The starting design is a nanobody of 122 residues, and it has no well-defined predicted position on its target, a cytoplasmic protein from Actinomycetes. Every structure and binding outcome described here is computed, and none is measured.

Target sequence: MTREDVLETCAGLPATTDERPFGPETAVAKVVGRVFAITPLDGEVRVTLKVAPPHGEALVREHDWIVPGYHMNKRHWITVTVGPESDPRLVEDLIVNSYDLVVAGLPRHRRP

Starting nanobody: ELQLVESGGGLVQAGGSLTVSCAASGFEIRRIRMGWSRQAPGKERELVAGIRSRGEIEYADTVKGRFTISRDNAKNTLYLQMNSLKPEDTAMYYCARINVLGPGGPPEFAYWGQGTQVTVSG

In silico complex, binder last:
């Protein structure tokens, strides 16, 4: 699974924008103005995603390639390192889960 | 507008074959996990087949070897080819985006259409 695969998964979700609010080296995926994924564009392939706190605690405990979210609220965000030890199916699921959690937090009339 | 439109259902004899299709608009099916679910009267909706953005395919045990999921990314269309049909395959078939809300949890389905009825007689 490559950085491009991560970015394409994010872009495939409805009403998603790809933005650079923190400068050119970091891609931020938003749905209806809300961040659901943050992906550095250089270095290791990483993605920072929203998660329910009990789910995030279990993921961090169970996987060496998942840690509490860098630069985000650590209870609600995780950082996933994508590489030989990561499970691409779980990474895809976590991206979609982050999107759905963010959408669930929107007023019903603003949901895509 | 997001839409999934299933078609191709019908009445078929046991042992026969049928292909159903799902035309998607408003998003790209190649980039997300898509699949087919079915619901028989009085039963819960169940996953039949899924395909991930990277092309990995999964099937319910009850349809392995008989059903084939595929997609045409240029047409943004998902297919389910069903062979060796049995009366137990009678159900409404829905395509959907597949979601997982927690680790190890069952898949949930989003953005399904009205479905297409498959009825297997005999």
């Amino acid at each position: 699974m490559t950085r491009e695969d991560v970015l394409e998964t994010c872009a495939g979700l409805p009403a998603t924008t790809d933005e650079r609010p923190f400068g050119p080296e970091t891609a931020v995926a938003k749905v209806v103005g809300r961040v659901f994924a943050i992906t550095p564009l250089d270095g290791e392939v990483r993605v920072t995603l929203k998660v329910a706190p009990p789910h995030g605690e279990a993921l961090v405990r169970e996987h060496d390639w998942i840690v509490p979210g860098y630069h985000m609220n650590k209870r609600h965000w995780i950082t996933v390192t994508v590489g030989p030890e990561s499970d691409p199916r779980l990474v895809e699921d976590l991206i979609v889960n982050s999107y759905d959690l963010v959408v669930a937090g929107l007023p019903r009339h603003r949901r895509p | 507008e997001l839409q999934l439109v299933e078609s191709g259902g019908g009445l078929v004899q046991a042992g026969g074959s049928l292909t159903v299709s799902c035309a998607a608009s408003g998003f790209e099916i190649r980039r997300i996990r898509m699949g087919w679910s079915r619901q028989a009267p009085g039963k819960e909706r169940e996953l039949v087949a899924g395909i991930r953005s990277r092309g990995e395919i999964e099937y319910a045990d009850t349809v392995k070897g008989r059903f084939t999921i595929s997609r045409d990314n240029a047409k943004n269309t998902l297919y389910l080819q069903m062979n060796s049909l049995k009366p137990e395959d009678t159900a409404m078939y829905y395509c959907a985006r597949i979601n997982v809300l927690g680790p190890g949890g069952p898949p949930e389905f989003a953005y399904w259409g009205q479905g297409t009825q498959v009825t297997v007689s005999g």

Residues are numbered sequentially along each chain, without an antibody numbering scheme. The nanobody's three binding loops are CDR1, CDR2 and CDR3. Each mutant is built on, and compared with, the best design so far, called the reference.

The first mutant, E56Y, exchanges an acidic side chain in CDR2 for an aromatic one. With the starting pose uncertain, Glu56 has no assignable partner. Bearing E56Y, the nanobody is predicted to bind the target less readily. Its placement remains unsettled, so contacts cannot explain the decline.

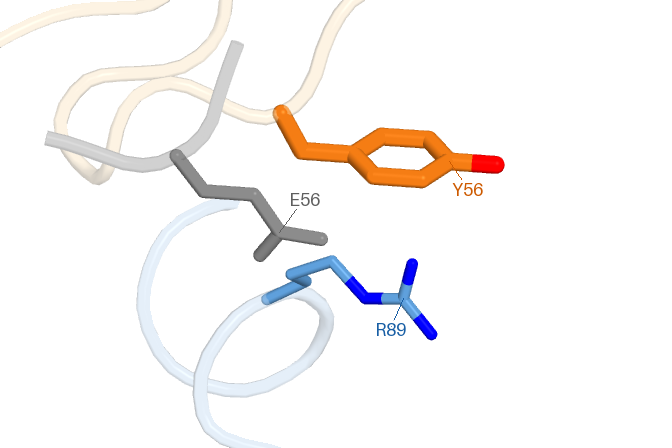
E56Y is shown with target Arg89, with the old side chain in gray, the new one in orange and the target residue in blue. Throughout, dashed lines are the polar contacts of just the one model drawn; the text follows the consensus of the predictions, so the two can differ.

In CDR1, R31L replaces Arg31, whose contacts are likewise undefined, with a nonpolar leucine. The change seems to hurt predicted binding. Leu31 gives the nanobody no dependable position, and the starting design remains the reference.

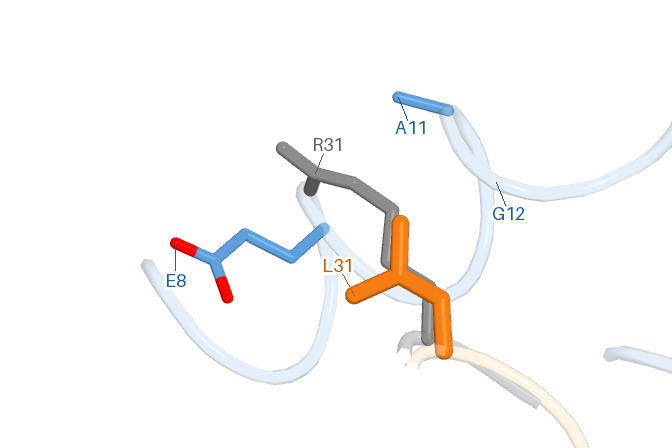
R31L is shown with target Glu8, Ala11 and Gly12.

R31F puts a phenyl ring in place of the same arginine. In its presence, modelled binding appears diminished, again with no reliable pose to inspect. Simply trading this charge for a bulky hydrophobic group does not seem to help the starting design.

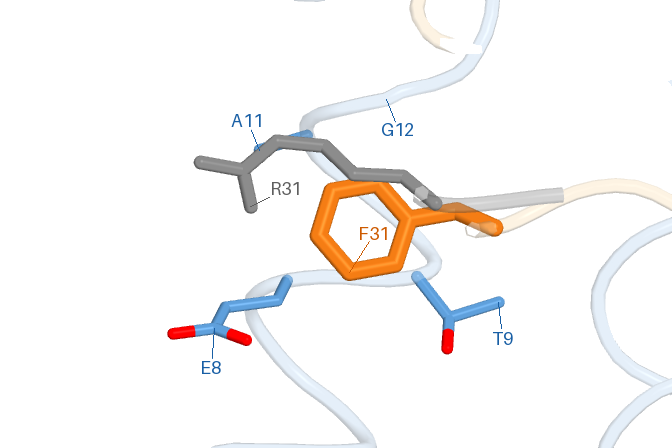
R31F is shown with target Glu8, Thr9, Ala11 and Gly12.

G102H adds an imidazole ring in CDR3, where Gly102 has no side chain and no established contact. The substitution improves predicted binding, and the mutant becomes the reference. The nanobody now takes up a defined position, with its His102 just grazing target His55. So light a contact hardly explains the gain. Glycine permits many backbone conformations, and replacing it may favor a loop shape that fits the target.

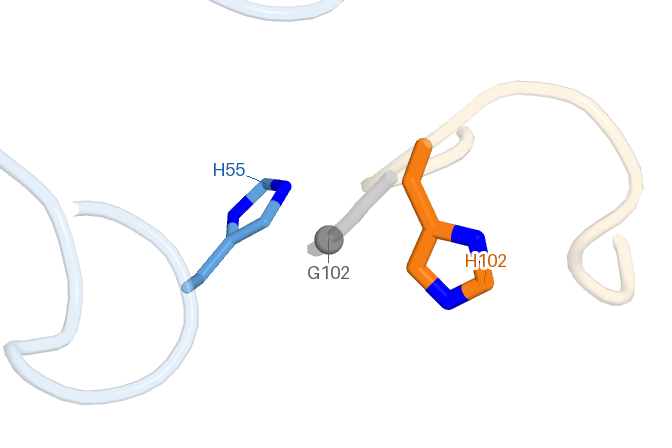
G102H is shown with target His55.

Next door in CDR3, L101N makes a nonpolar side chain polar, at a residue that hydrogen-bonds through its backbone to target His55. Carrying L101N, the modelled complex appears less stable than the reference. Asn101 keeps the same bond, so the difference lies elsewhere, perhaps in the nonpolar surface of leucine or its influence on the loop. Leu101 stays.

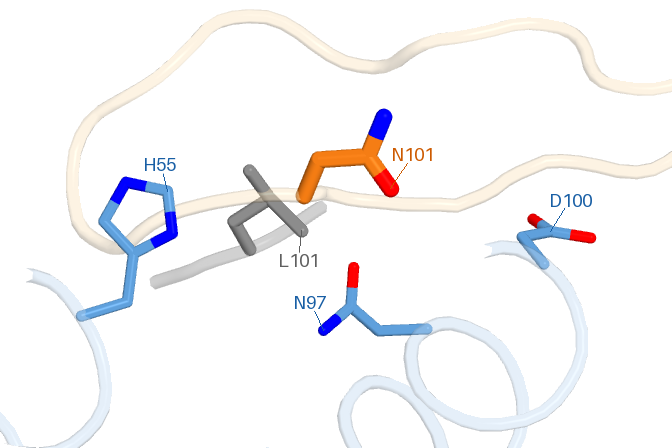
L101N is shown with target His55, Asn97 and Asp100.

I98Y enlarges a CDR3 residue that only brushes target Val96. Of the two, the reference and this mutant, the better predicted binder is the reference, by a wide margin. With Tyr98 the nanobody can no longer be placed reliably. Ile98 may support the loop in a way that the larger ring cannot, since a residue with little direct contact can still position its neighbors.

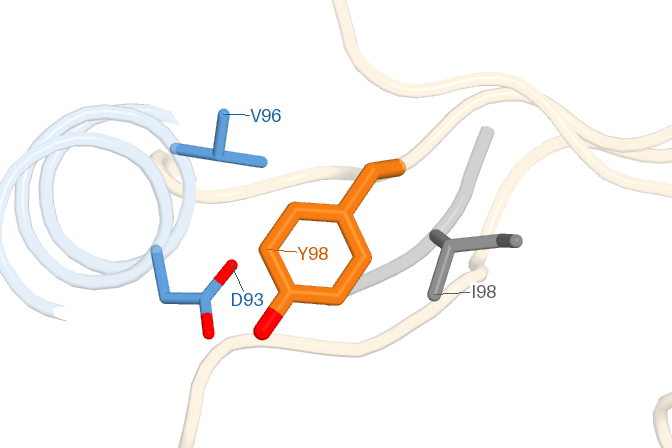
I98Y is shown with target Asp93 and Val96.

The double mutant R31V/R54K alters two loops. In the reference, Arg31 of CDR1 rests against target Glu8 and Gly12, while Arg54 of CDR2 lies against target Met1 and forms a salt bridge with Asp5. With both substitutions, the nanobody is expected to bind more readily, and the pair is carried forward.

Val31 keeps the contacts with Glu8 and Gly12 and adds target Thr9, through both packing and a backbone hydrogen bond. Lys54 leaves Met1 but preserves the bridge to Asp5. Nanobody Glu28 also settles against Gly12, with a hydrogen bond between their backbones. Against these gains, nanobody Arg33 loses its salt bridge to target Asp93, Arg52 its packing against target Glu92, and Arg97 its contact with target Leu13.

A compact valine may let CDR1 lie closer to the target helix. Neither substitution is tested alone, however, and leucine and phenylalanine were tried at position 31 in a different background, so the credit belongs to the pair.

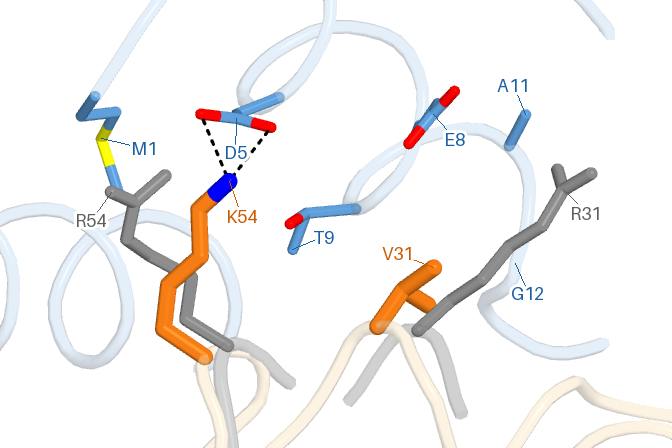
R31V/R54K is shown with target Met1, Asp5, Glu8, Thr9, Ala11 and Gly12.

R30K/R52K turns two arginines into lysines. Arg30 in CDR1 forms a salt bridge with target Glu8. Arg52 in CDR2 bridges to target Glu92 and Asp93, and also lies against target Arg89 and hydrogen-bonds to its backbone. The change seems to hurt predicted binding severely, and the defined pose disappears. Charge is conserved, so geometry probably matters: the flat guanidinium group of arginine can engage several acceptors over a wider span than the amine of lysine. Either substitution, or both, could be responsible.

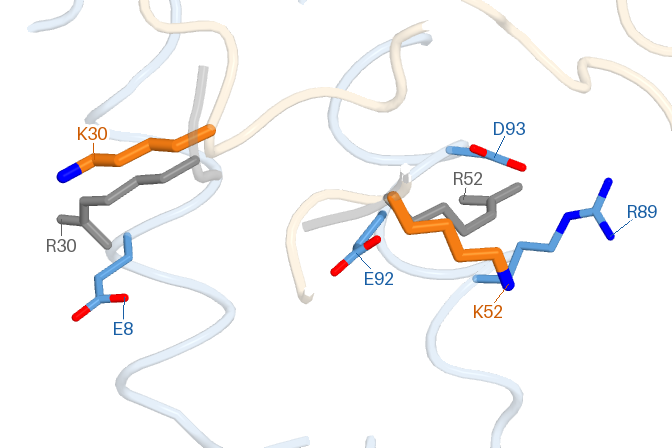
R30K/R52K is shown with target Glu8, Arg89, Glu92 and Asp93.

I32K introduces a positive charge in CDR1, where Ile32 makes a hydrophobic contact with target Leu13. In the presence of I32K, computed binding appears greatly diminished, and no trustworthy pose remains. A likely reason is that a charged group gives up water at a high cost when it approaches a leucine.

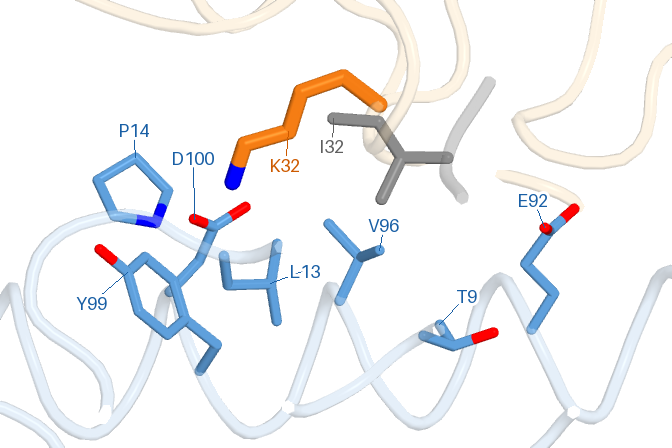
I32K is shown with target Thr9, Leu13, Pro14, Glu92, Val96, Tyr99 and Asp100.

V100T swaps a methyl group for a hydroxyl in CDR3, where the backbone of Val100 hydrogen-bonds to target Asn97. The substitution is predicted to improve binding and joins the reference.

Thr100 lacks that bond and makes only glancing contact with target Asp93, but its neighbors rearrange. Nanobody Asn99 gains packing against Asp93 and loses a hydrogen bond to target Asp100. Nanobody Leu101 trades a backbone hydrogen bond to Asn97 for packing against it, and Pro103 leaves target His55. The hydroxyl may suit this polar surface while preserving the branched shape of valine, although the mixed gains and losses point to no single cause.

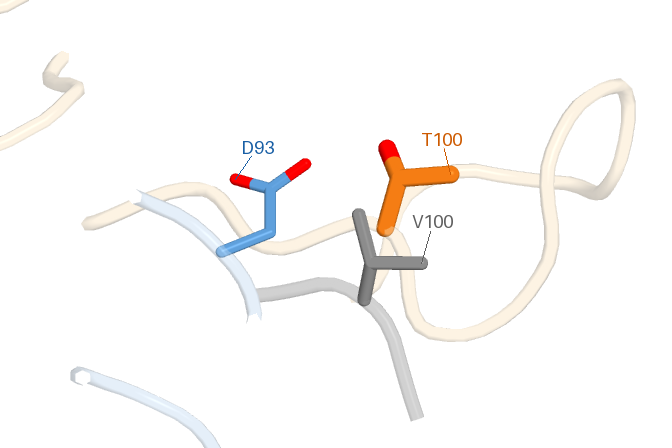
V100T is shown with target Asp93.

R33H shortens a CDR1 side chain that sits at the edge of contact with target Glu92 and Asp93. Carrying R33H, the predicted complex appears far less stable than the reference and has no settled arrangement. Histidine is mostly uncharged at neutral pH, so it may forfeit an attraction to the acidic pair that arginine exerts even without close contact.

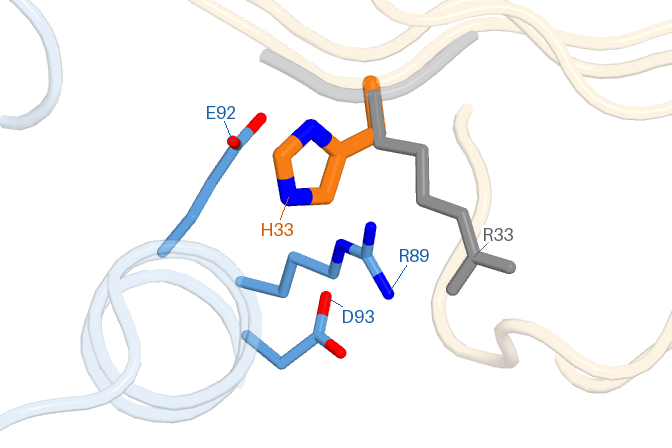
R33H is shown with target Arg89, Glu92 and Asp93.

I32R returns to the CDR1 isoleucine that lies against target Leu13. Between the reference and this mutant, the prediction strongly favors the reference. The Arg32 nanobody finds no reliable position. As with lysine, a long charged side chain seems a poor substitute for nonpolar packing, even on a target rich in acidic residues.

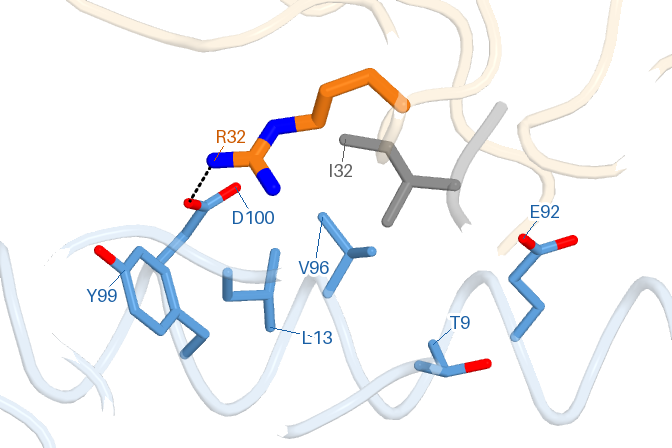
I32R is shown with target Thr9, Leu13, Glu92, Val96, Tyr99 and Asp100.

I32N replaces the same partner of Leu13 with a small, neutral amide. With I32N, the nanobody is predicted to bind far less readily. The pose shifts, and Asn32 leaves Leu13 to touch and hydrogen-bond with target Asp100. Along CDR1, Phe27 also parts from Leu13, while Arg30 loses its salt bridge to target Glu8 and Val31 its packing there. The new bond apparently cannot repay these losses. Taken together, the three substitutions suggest that hydrophobic Ile32 holds the loop in register.

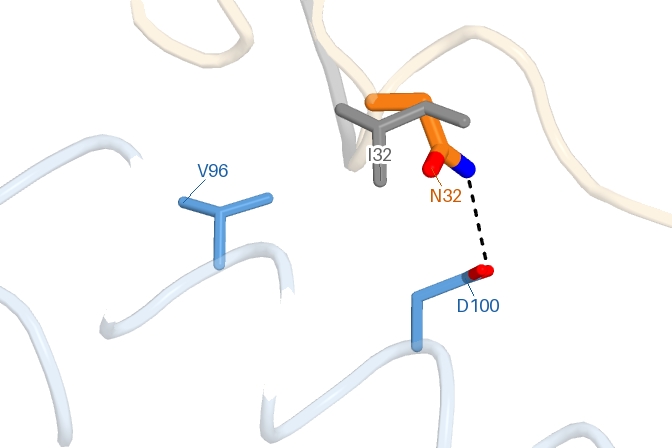
I32N is shown with target Val96 and Asp100.

N99Q lengthens a CDR3 amide by one methylene group. Asn99 hydrogen-bonds to the backbone of target Asp93 and fits against both Asp93 and Val96. The change seems to hurt modelled binding badly. Gln99 still touches Asp93 but loses the hydrogen bond and the Val96 contact. Elsewhere in the nanobody, Thr100 gains a backbone hydrogen bond to Asp93, and Phe27 loses target Leu13. The longer side chain probably carries its amide past the spot where asparagine fits.

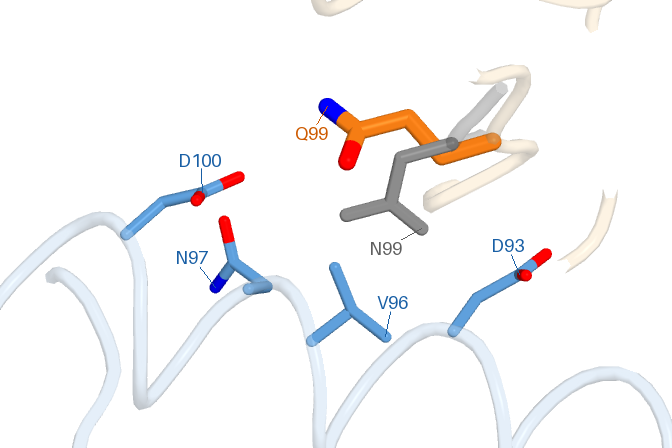
N99Q is shown with target Asp93, Val96, Asn97 and Asp100.

F27Y/R33F makes two substitutions in CDR1. Phe27 lies against target Leu13 and Pro14, and Arg33 skirts target Glu92 and Asp93. In the presence of both substitutions, predicted binding appears sharply diminished, with no clear pose left. Loss of the charge at position 33 could suffice, given the result with R33H. The effect of the hydroxyl on Tyr27 cannot be separated out.

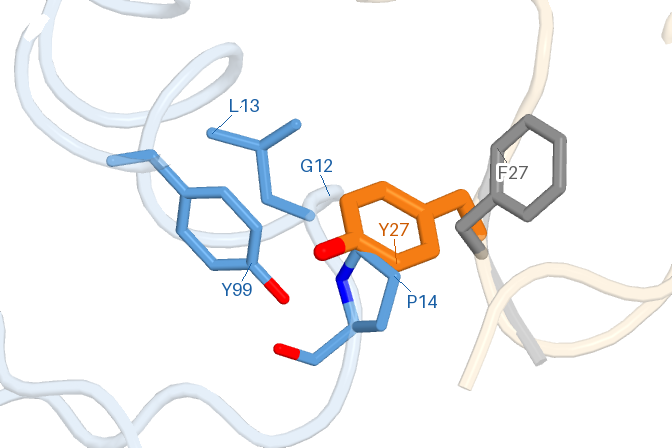
The F27Y substitution is shown with target Gly12, Leu13, Pro14 and Tyr99.

R52D reverses a charge in CDR2. Arg52 sits close to the like charge of target Arg89, touching that residue and bonding to its backbone, while forming salt bridges with target Glu92 and Asp93. R52D greatly weakens predicted binding, and the nanobody's position becomes uncertain. Any attraction between Asp52 and Arg89 is probably outweighed by the lost bridges and by repulsion from the two carboxylates.

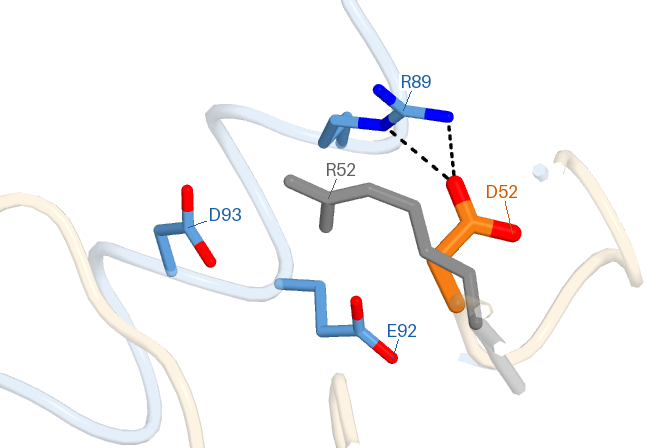
R52D is shown with target Arg89, Glu92 and Asp93.

E28I puts a branched hydrocarbon in place of Glu28, the CDR1 residue that rests on target Gly12 and shares a backbone-to-backbone hydrogen bond with it. Carrying E28I, the computed complex appears more stable than the reference, and the substitution is kept. Ile28 retains both interactions, while nanobody Phe27 loses its contact with target Leu13, so the contacts do not account for the gain. Removing a negative charge near an acidic surface may help, or isoleucine may steady the backbone.

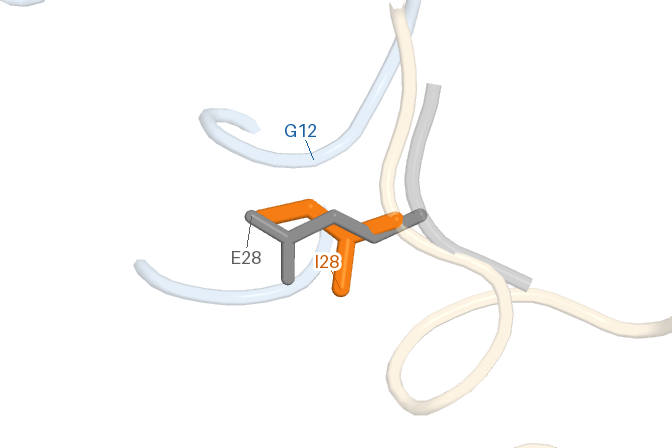
E28I is shown with target Gly12.

The best design of the series is therefore E28I/R31V/R54K/V100T/G102H. It is predicted to bind far better than the starting nanobody, through a confidently modelled interface.

Final nanobody: ELQLVESGGGLVQAGGSLTVSCAASGFIIRVIRMGWSRQAPGKERELVAGIRSKGEIEYADTVKGRFTISRDNAKNTLYLQMNSLKPEDTAMYYCARINTLHPGGPPEFAYWGQGTQVTVSG

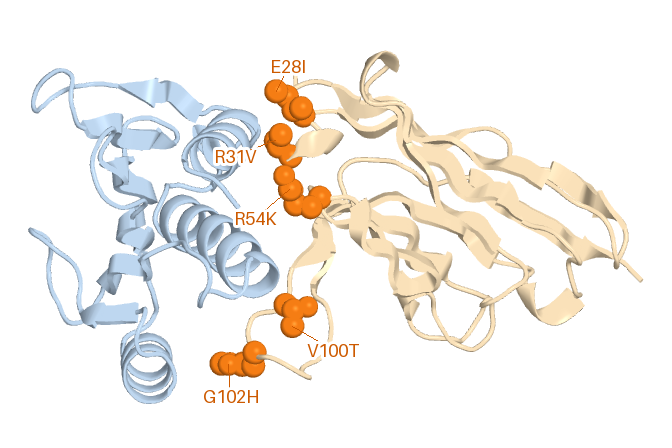
The whole final complex is shown with the target in pale blue, the nanobody in pale orange and the side chains that differ from the start as orange spheres.

On this target, the predictions favor a binder that meets the acidic helices with well-placed positive charges. In the final model, nanobody Arg30 pairs with target Glu8, Arg33 with Asp93, Arg52 with Glu92 and Asp93, Lys54 with Asp5, and Arg97 with Asp100. Nanobody Ser53 adds hydrogen bonds to Glu92, and Glu56 supplies the opposite charge for target Arg89.

Beside these charges, the predictions favor nonpolar side chains along CDR1: Ile32 against target Leu13, a compact Val31 against Glu8 and Thr9, Ile28 against Gly12, and Phe27, joined by framework Leu2, against Pro14. Backbone hydrogen bonds from nanobody positions 28 and 31 accompany this packing. In CDR3, they favor the short amide of Asn99 against target Asp93 and Val96, a small polar Thr100, Leu101 against target Asn97 with its backbone bonded to His55, and histidine over glycine at position 102.

The substitutions they disfavor most in the binder are polar or charged residues at position 32, loss of the positive charge at 33 or its reversal at 52, larger side chains at 98 and 99, and lysine at 30 and 52 together. A favorable side chain here appears to need the length and shape that its position allows, as well as a suitable charge.